A nanobody against a helical face of GTP pyrophosphokinase

A surface that mixes charged and greasy side chains poses an awkward chemical problem. A binder has to cover the nonpolar parts while offering each charge it buries something as good as the water it displaces. Our site, on GTP pyrophosphokinase from Nonomuraea solani, is such a surface, built mostly of helices with a few loop residues alongside.

The target sequence is: MVHPIFISWKNWPRARAELATMLDDDSLTLVETAFDLAETWQAGQRRPGGEPNTEHLLEVLEILTRGAGERDGEVLAAAAAHDVIEDSACTLDVLERALGPGPGRLVALLTDPEPRPGESPADTRLRYLRGISTGPGEAIRIKLADRYSNVQRLHLHPDPAWRRRYYAETCEHIVPLAAAHPWFARCFDSWRRHYSSSLEA

The starting nanobody is: QVQLQESGGGLVQAGGSLRLSCAASGIIFSRPIVAWYRQTPGKQRERIAIINRRGSISYVDSVKGRFTISRDDAKNTMYLQMNSLIPEDTAVYYCNLIMLVNGRFQSFWGRGTQVTVSS

The predicted pose of the binder on its target:
């Protein structure tokens, strides 16, 4: 069975037109505000395959809305802006001024924490994933969509060793998060069936 | 340095109108997010109106239809037209500007202007 692929929204005008059929005007304005911050910060950044990094943000929004049925403007705004705090493009205070405290809290939960003294990068990552797993369902849904965007065409990543590691991490730490979310559970089940023969060696 | 100065506040009777202005001084290199906030004693500052960088506007329900946010980019001035004022609109009003400065989004605040609506 082929797992679903969400790559239809290649630019904001296309995404906005479809979102306008799903969201009220205030929610749409909020998501647009979030996307514009992220797009401005990420101008010129590319994914490993050479695509603009903003396509990832649009895939996450497409997965959440067309796939999972998400309609909460604050959740969608946090999803669009989930990367903007990490590298000083935007402080949490500025993000809260732009989007409000709800999206600000969600983005904060989705931001990699600072390493503790003596903590390895791998242990920092595990602590982050555990924090999401015990957090609010909204943050979990954003993380599931974020991960699905990155793995839905996993075979296209140029590094075979990276593909195996990322597949394994997804199966071990992300797929269990989908257990309470039937649509995501079905997506990741189909995805795992698609990739298991090539990546579970 | 970017500095924001509000004006147009004061005392007004219920049902009246005020127009607040917020003049920005300094160099603005990109179209900002413009917002108006208000704060009553004992409460957190509440954003009541916003224009995002693409020009889309949103209001909180308590002011929709009565307040209008706008900006004049040629004058680096932002406005809040406040009609049909009620005593519950009594607050200190702040303008807020978010803009890209040296590769980072930064937030700038005015000092605030008092609006008092008497019955």

Residues are numbered sequentially along each chain, without an antibody numbering scheme. The structures are computed models, so every effect on binding is a prediction and none is a measurement. Each step makes one or more replacements in the best design so far, which we call the reference.

We begin with arginine 54 to glycine, in the binder's CDR2 loop. The arginine lies against the target's Trp12 and Glu32 and forms salt bridges with Asp36 and Glu39. Predicted affinity decreases sharply, and the variant has no reliable bound model. Glycine has neither the reach nor the charge to serve this acidic patch, which probably explains the loss.

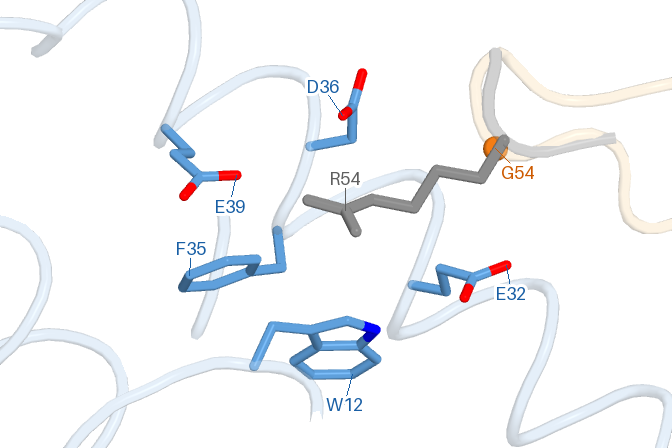
Arginine 54 to glycine, laid onto the reference pose near the target's Trp12, Glu32, Asp36 and Glu39, with the old side chain gray, the new residue orange and the target blue. Here and below, any dashes link polar atoms that lie close in one sampled model; the text counts only contacts that most of the models share.

Next comes isoleucine 57 to threonine, also in CDR2, where the isoleucine only grazes the target's Thr29. This is predicted to strengthen binding, and the variant becomes the reference. Thr57 hydrogen-bonds to Thr29 through its own backbone, and the binder's Ile33 now rests on the target's Leu37. Since the new bond does not use the side chain, the benefit may come from a small resettling of the loop.

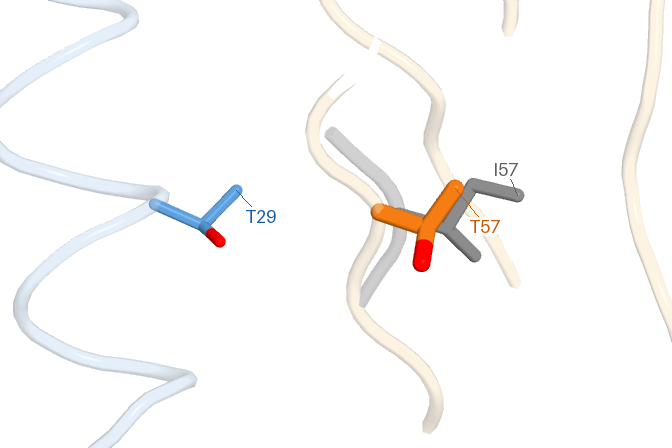
Isoleucine 57 to threonine, beside the target's Thr29.

In CDR3 we make phenylalanine 105 to tryptophan together with serine 107 to aspartate. The phenylalanine sits on the target's Leu37 and Thr40 and shares a backbone hydrogen bond with Ala89, while the serine brushes Val94 and Arg97. Predicted affinity increases, and both replacements join Thr57 in the reference. Trp105 keeps the old contacts, extends over Ala89 and Cys90, and hydrogen-bonds to the backbone of Leu37, as an indole NH can and a phenyl ring cannot. Asp107 lies against Arg97 and forms a salt bridge with it. Either could help, and this step cannot divide the credit.

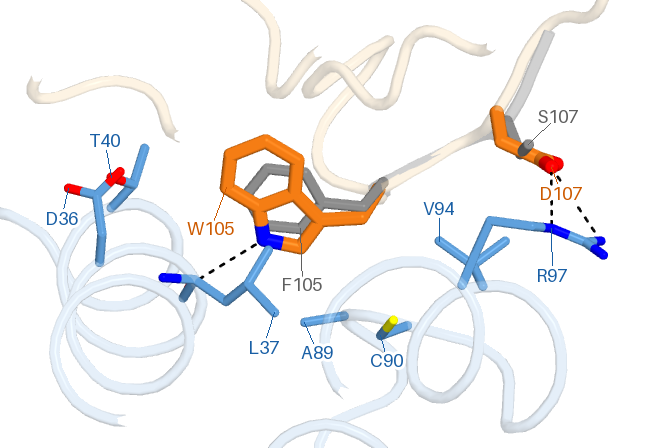
Phenylalanine 105 to tryptophan and serine 107 to aspartate, with the target's Leu37, Thr40, Ala89, Cys90 and Arg97.

Now consider arginine 53 to glutamine with asparagine 96 to aspartate. Arg53, in CDR2, makes a salt bridge with the target's Asp36 and a hydrogen bond to Thr40, and Asn96, in CDR3, leans on the target's Arg97. Together they are predicted to weaken binding. Both new side chains hardly reach those partners, although the binder's Arg54 gains packing on Asp36. Lost contact at either position could be responsible. Notice that placing an acid near Arg97 does not guarantee a salt bridge.

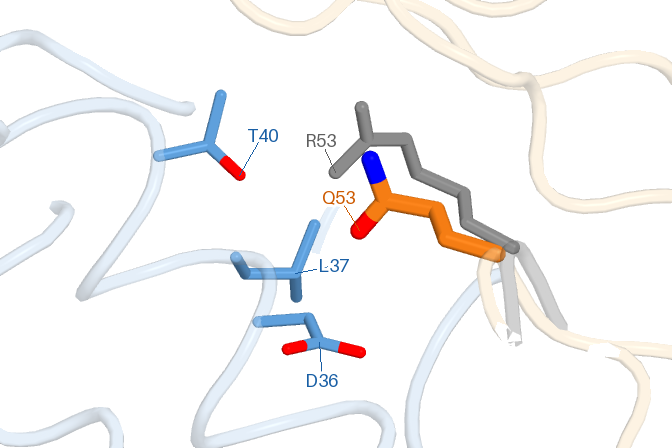
Arginine 53 to glutamine, near the target's Asp36, Leu37 and Thr40.

The following step is tryptophan 105 to isoleucine, at the residue spanning the target's Leu37, Thr40, Ala89 and Cys90. Predicted affinity is lower. Isoleucine still touches Leu37 and Cys90 and keeps the backbone bond with Ala89, but it loses the hydrogen bond to Leu37 and the packing on Thr40 and Ala89. The binder's Leu100 picks up Thr40, apparently without making up the difference. Hydrophobicity alone seems insufficient here.

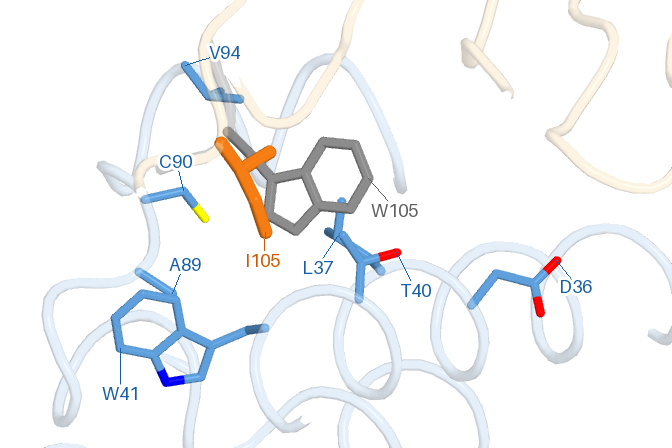
Tryptophan 105 to isoleucine, among the target's Leu37, Thr40, Ala89 and Cys90.

We turn to asparagine 96 to valine with aspartate 107 to asparagine. Both original residues lie against the target's Arg97, and the aspartate also pairs with its charge. The combination is predicted to diminish binding greatly, and no dependable pose emerges. Removing a polar neighbor and a countercharge at once may leave Arg97 poorly accommodated, though we cannot separate the effects.

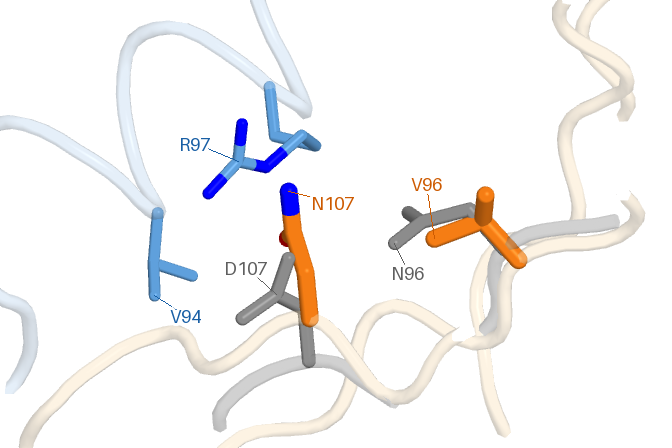
Asparagine 96 to valine and aspartate 107 to asparagine, laid onto the reference pose by the target's Val94 and Arg97.

Another CDR3 pair is isoleucine 98 to histidine and aspartate 107 to glycine. The binder's Ile98 nestles against the target's Val94, Arg97 and Ala98, near the salt bridge from Asp107 to Arg97. Predicted affinity decreases steeply, leaving no trustworthy model of the complex. A polar ring may fit that largely nonpolar spot badly, and glycine cannot form the salt bridge, so either change could be at fault.

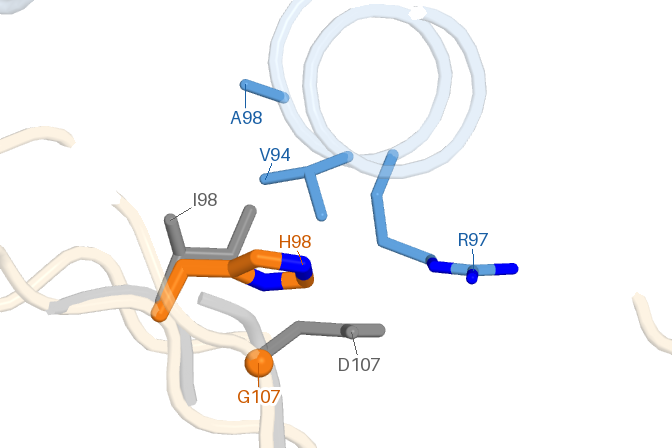
Isoleucine 98 to histidine and aspartate 107 to glycine, laid onto the reference pose by the target's Val94, Arg97 and Ala98.

Then we have glutamine 106 to leucine with aspartate 107 to alanine. The glutamine just skims the target's Val94, while the aspartate engages Arg97. This variant's predicted affinity is lower. Leucine gets no better purchase on Val94, and alanine scarcely meets Val94 or Arg97. The salt bridge at 107 is gone, as is the one between the binder's Arg53 and the target's Asp36. Those losses are plausible causes, though the leucine's share is unknown.

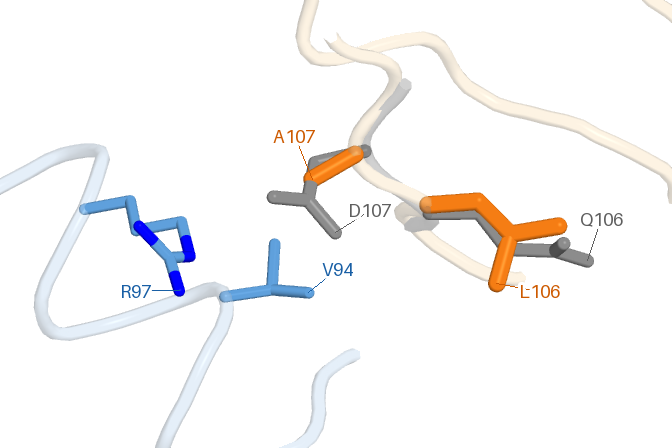
Glutamine 106 to leucine and aspartate 107 to alanine, beside the target's Val94 and Arg97.

Back in CDR2, take serine 56 to tyrosine. The serine sits against the target's Thr29 and hydrogen-bonds to Glu32. The replacement is predicted to weaken binding severely, and the modeling settles on no convincing pose. Tyrosine also has a hydroxyl, but carries it at the far end of a ring that is probably too bulky for this close approach to the helix.

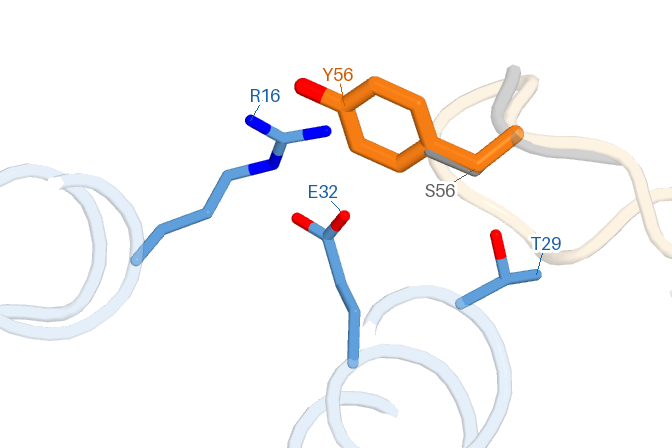
Serine 56 to tyrosine, near the target's Arg16, Thr29 and Glu32.

Our next pair is arginine 54 to serine and tyrosine 59 to tryptophan. Arg54 bridges to the target's Asp36 and Glu39, whereas Tyr59 only brushes Asp26. Predicted affinity is much lower. Ser54 hydrogen-bonds to Glu32 but gives up the salt bridges and the contact with Trp12, and Trp59 stays peripheral. The binder's Ile33 also leaves the target's Leu37. Given the glycine result, losing the arginine is the likelier cause.

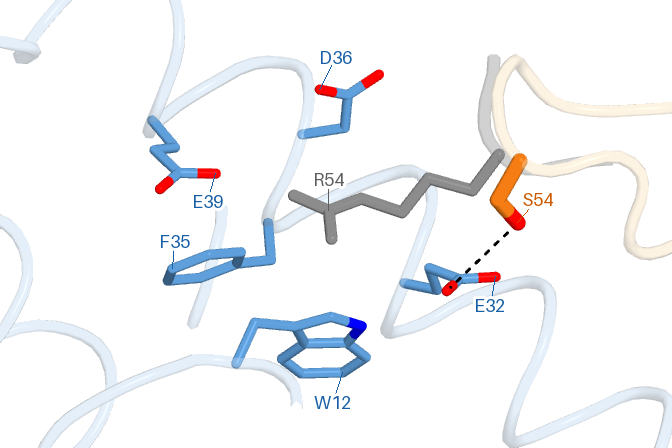
Arginine 54 to serine, with the target's Trp12, Glu32, Asp36 and Glu39.

Next door is arginine 53 to tyrosine, at the residue that pairs with the target's Asp36 and hydrogen-bonds to Thr40. Predicted affinity is about the same, and we keep the reference. Tyrosine retains only the packing on Asp36. However, the binder's Arg31 gains a salt bridge with the target's Glu39, and its Ile33 and Arg54 add packing on the target's Thr33 and Asp36, respectively. These adjustments may offset what is lost.

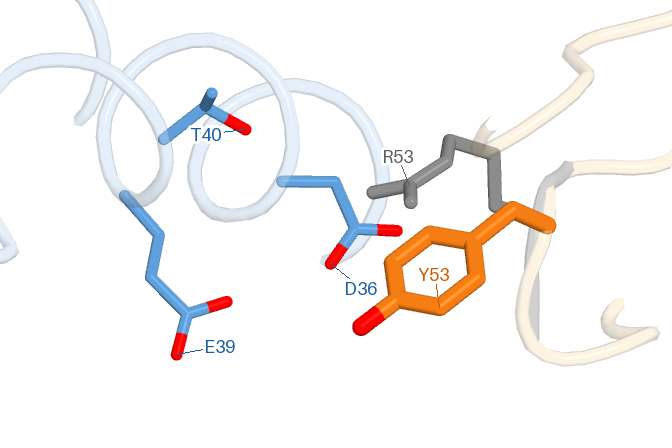
Arginine 53 to tyrosine, by the target's Asp36, Glu39 and Thr40.

We move to aspartate 107 to phenylalanine, changing only the salt-bridge partner of the target's Arg97. Predicted affinity decreases. The ring spreads over the target's Asp93, Val94 and Arg97, but the charge pair disappears, and the binder's Arg53 again lets go of the target's Asp36. Broader packing seems a poor exchange for these electrostatic contacts.

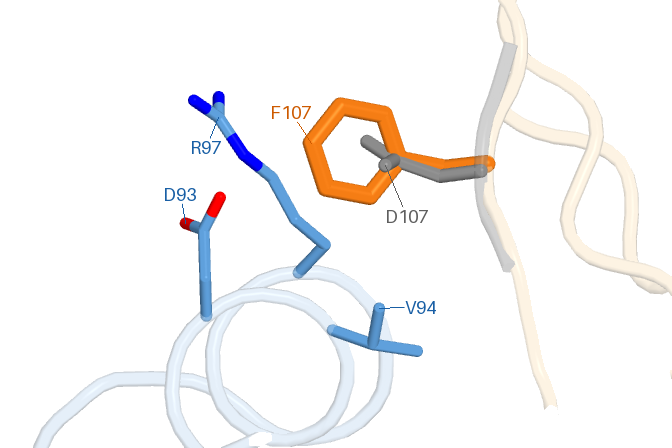
Aspartate 107 to phenylalanine, against the target's Asp93, Val94 and Arg97.

Now we combine arginine 53 to histidine with aspartate 107 to arginine. The old residues form salt bridges with the target's Asp36 and Arg97, respectively. This is predicted to diminish binding drastically, with no credible bound arrangement. Histidine is shorter than arginine and mostly neutral, while Arg107 would face a like charge. That repulsion is a reasonable suspect, but it is not tested alone.

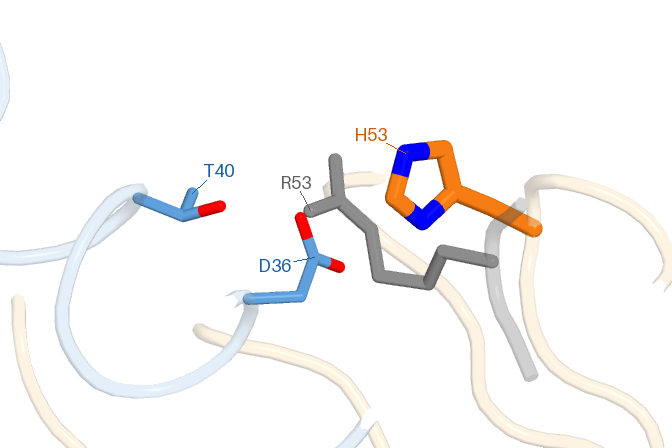
Arginine 53 to histidine, laid onto the reference pose near the target's Asp36 and Thr40.

With arginine 54 to isoleucine, we revisit the side chain lying on the target's Trp12 and Glu32 and pairing with Asp36 and Glu39. Predicted affinity is far lower, and the pose cannot be determined reliably. Isoleucine offers nonpolar bulk but nothing for the carboxylates. As with glycine and serine, the missing length and positive charge probably matter.

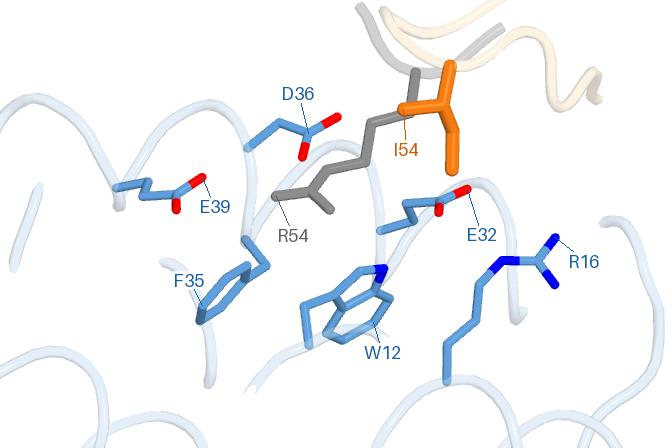
Arginine 54 to isoleucine, laid onto the reference pose among the target's Trp12, Glu32, Asp36 and Glu39.

Further along CDR2 is serine 58 to aspartate. This serine hydrogen-bonds to the target's Asp26 and rests on Thr29. The change is predicted to weaken binding markedly, and it yields no well-defined complex. A likely reason is that a hydrogen-bond donor has become a negative charge right beside another carboxylate.

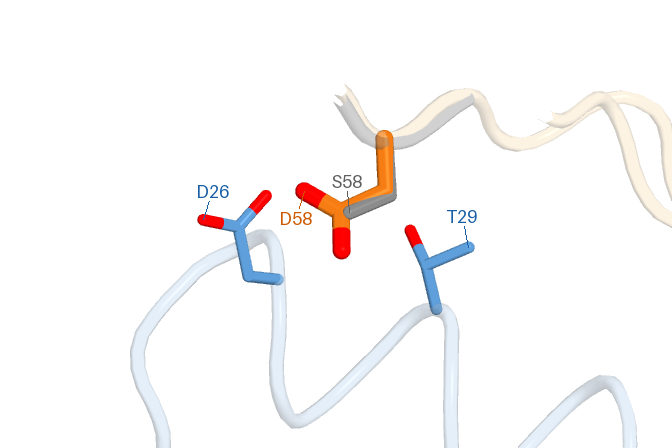
Serine 58 to aspartate, laid onto the reference pose beside the target's Asp26 and Thr29.

Asparagine 96 to glutamine adds a methylene to an amide side chain that leans on the target's Arg97. Predicted affinity is lower here. Although longer, the glutamine makes only glancing contact with Arg97, and the binder's Ile98 loses its packing on that residue too. The local fit appears sensitive to side-chain shape, even with the functional group preserved.

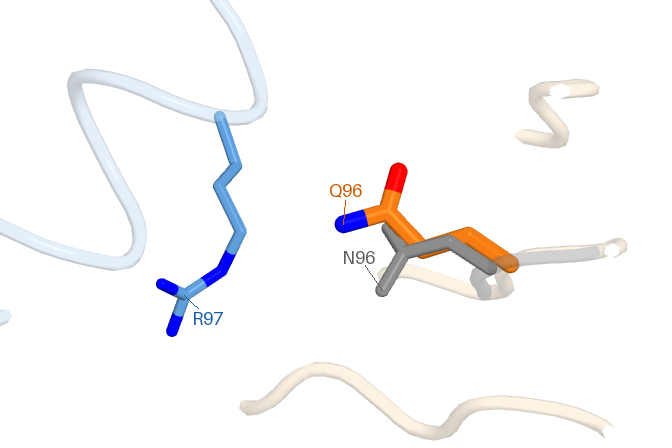
Asparagine 96 to glutamine, next to the target's Arg97.

Consider also arginine 53 to phenylalanine with serine 56 to glutamate. Arg53 engages the target's Asp36 and Thr40, and Ser56 meets Thr29 and Glu32. Predicted affinity decreases a great deal, and no pose can be trusted. Glutamate would bring extra bulk and a like charge next to Glu32. Since tyrosine is tolerated at 53, suspicion falls mainly on position 56, although the pair cannot establish that.

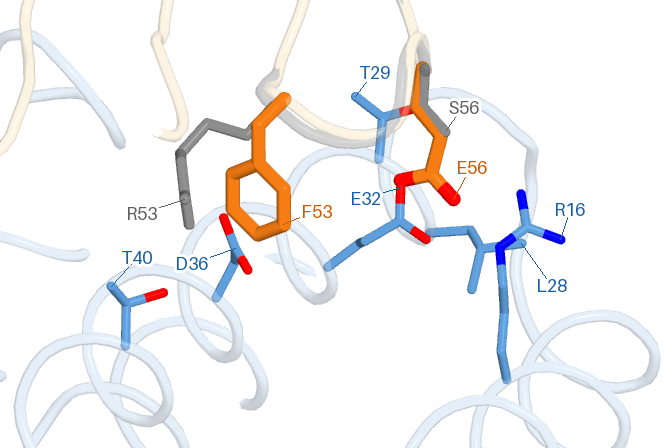
Arginine 53 to phenylalanine and serine 56 to glutamate, laid onto the reference pose by the target's Thr29, Glu32, Asp36 and Thr40.

The best design overall therefore carries isoleucine 57 to threonine, phenylalanine 105 to tryptophan and serine 107 to aspartate. Its predicted affinity is much higher than that of the starting nanobody, and its interface is modeled with confidence.

Its sequence is: QVQLQESGGGLVQAGGSLRLSCAASGIIFSRPIVAWYRQTPGKQRERIAIINRRGSTSYVDSVKGRFTISRDDAKNTMYLQMNSLIPEDTAVYYCNLIMLVNGRWQDFWGRGTQVTVSS

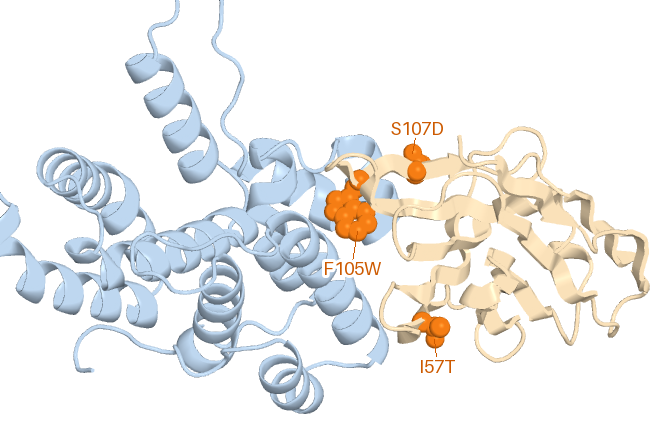
The final complex, with the target pale blue, the binder pale orange and the side chains that differ from the start as orange spheres.

So what does this target want? Along its acidic stretch, the predictions favor a long, positive arginine at binder position 54, reaching the target's Asp36 and Glu39. They favor small hydrogen-bond donors at binder positions 56 and 58, facing Glu32 and Asp26, with threonine between them at 57. Position 53 is more forgiving, accepting arginine or tyrosine.

In CDR3, the predictions favor tryptophan at 105, where it covers the surface from the target's Leu37 to Cys90 and donates a hydrogen bond. Around the target's Arg97 they favor aspartate at 107 and asparagine at 96, with the nonpolar Ile98 retained, though that residue is never varied alone. They argue against bulk at 56, acids facing the target's carboxylates, short neutral side chains at 54, and giving up the salt bridge at 107 for more hydrophobic contact.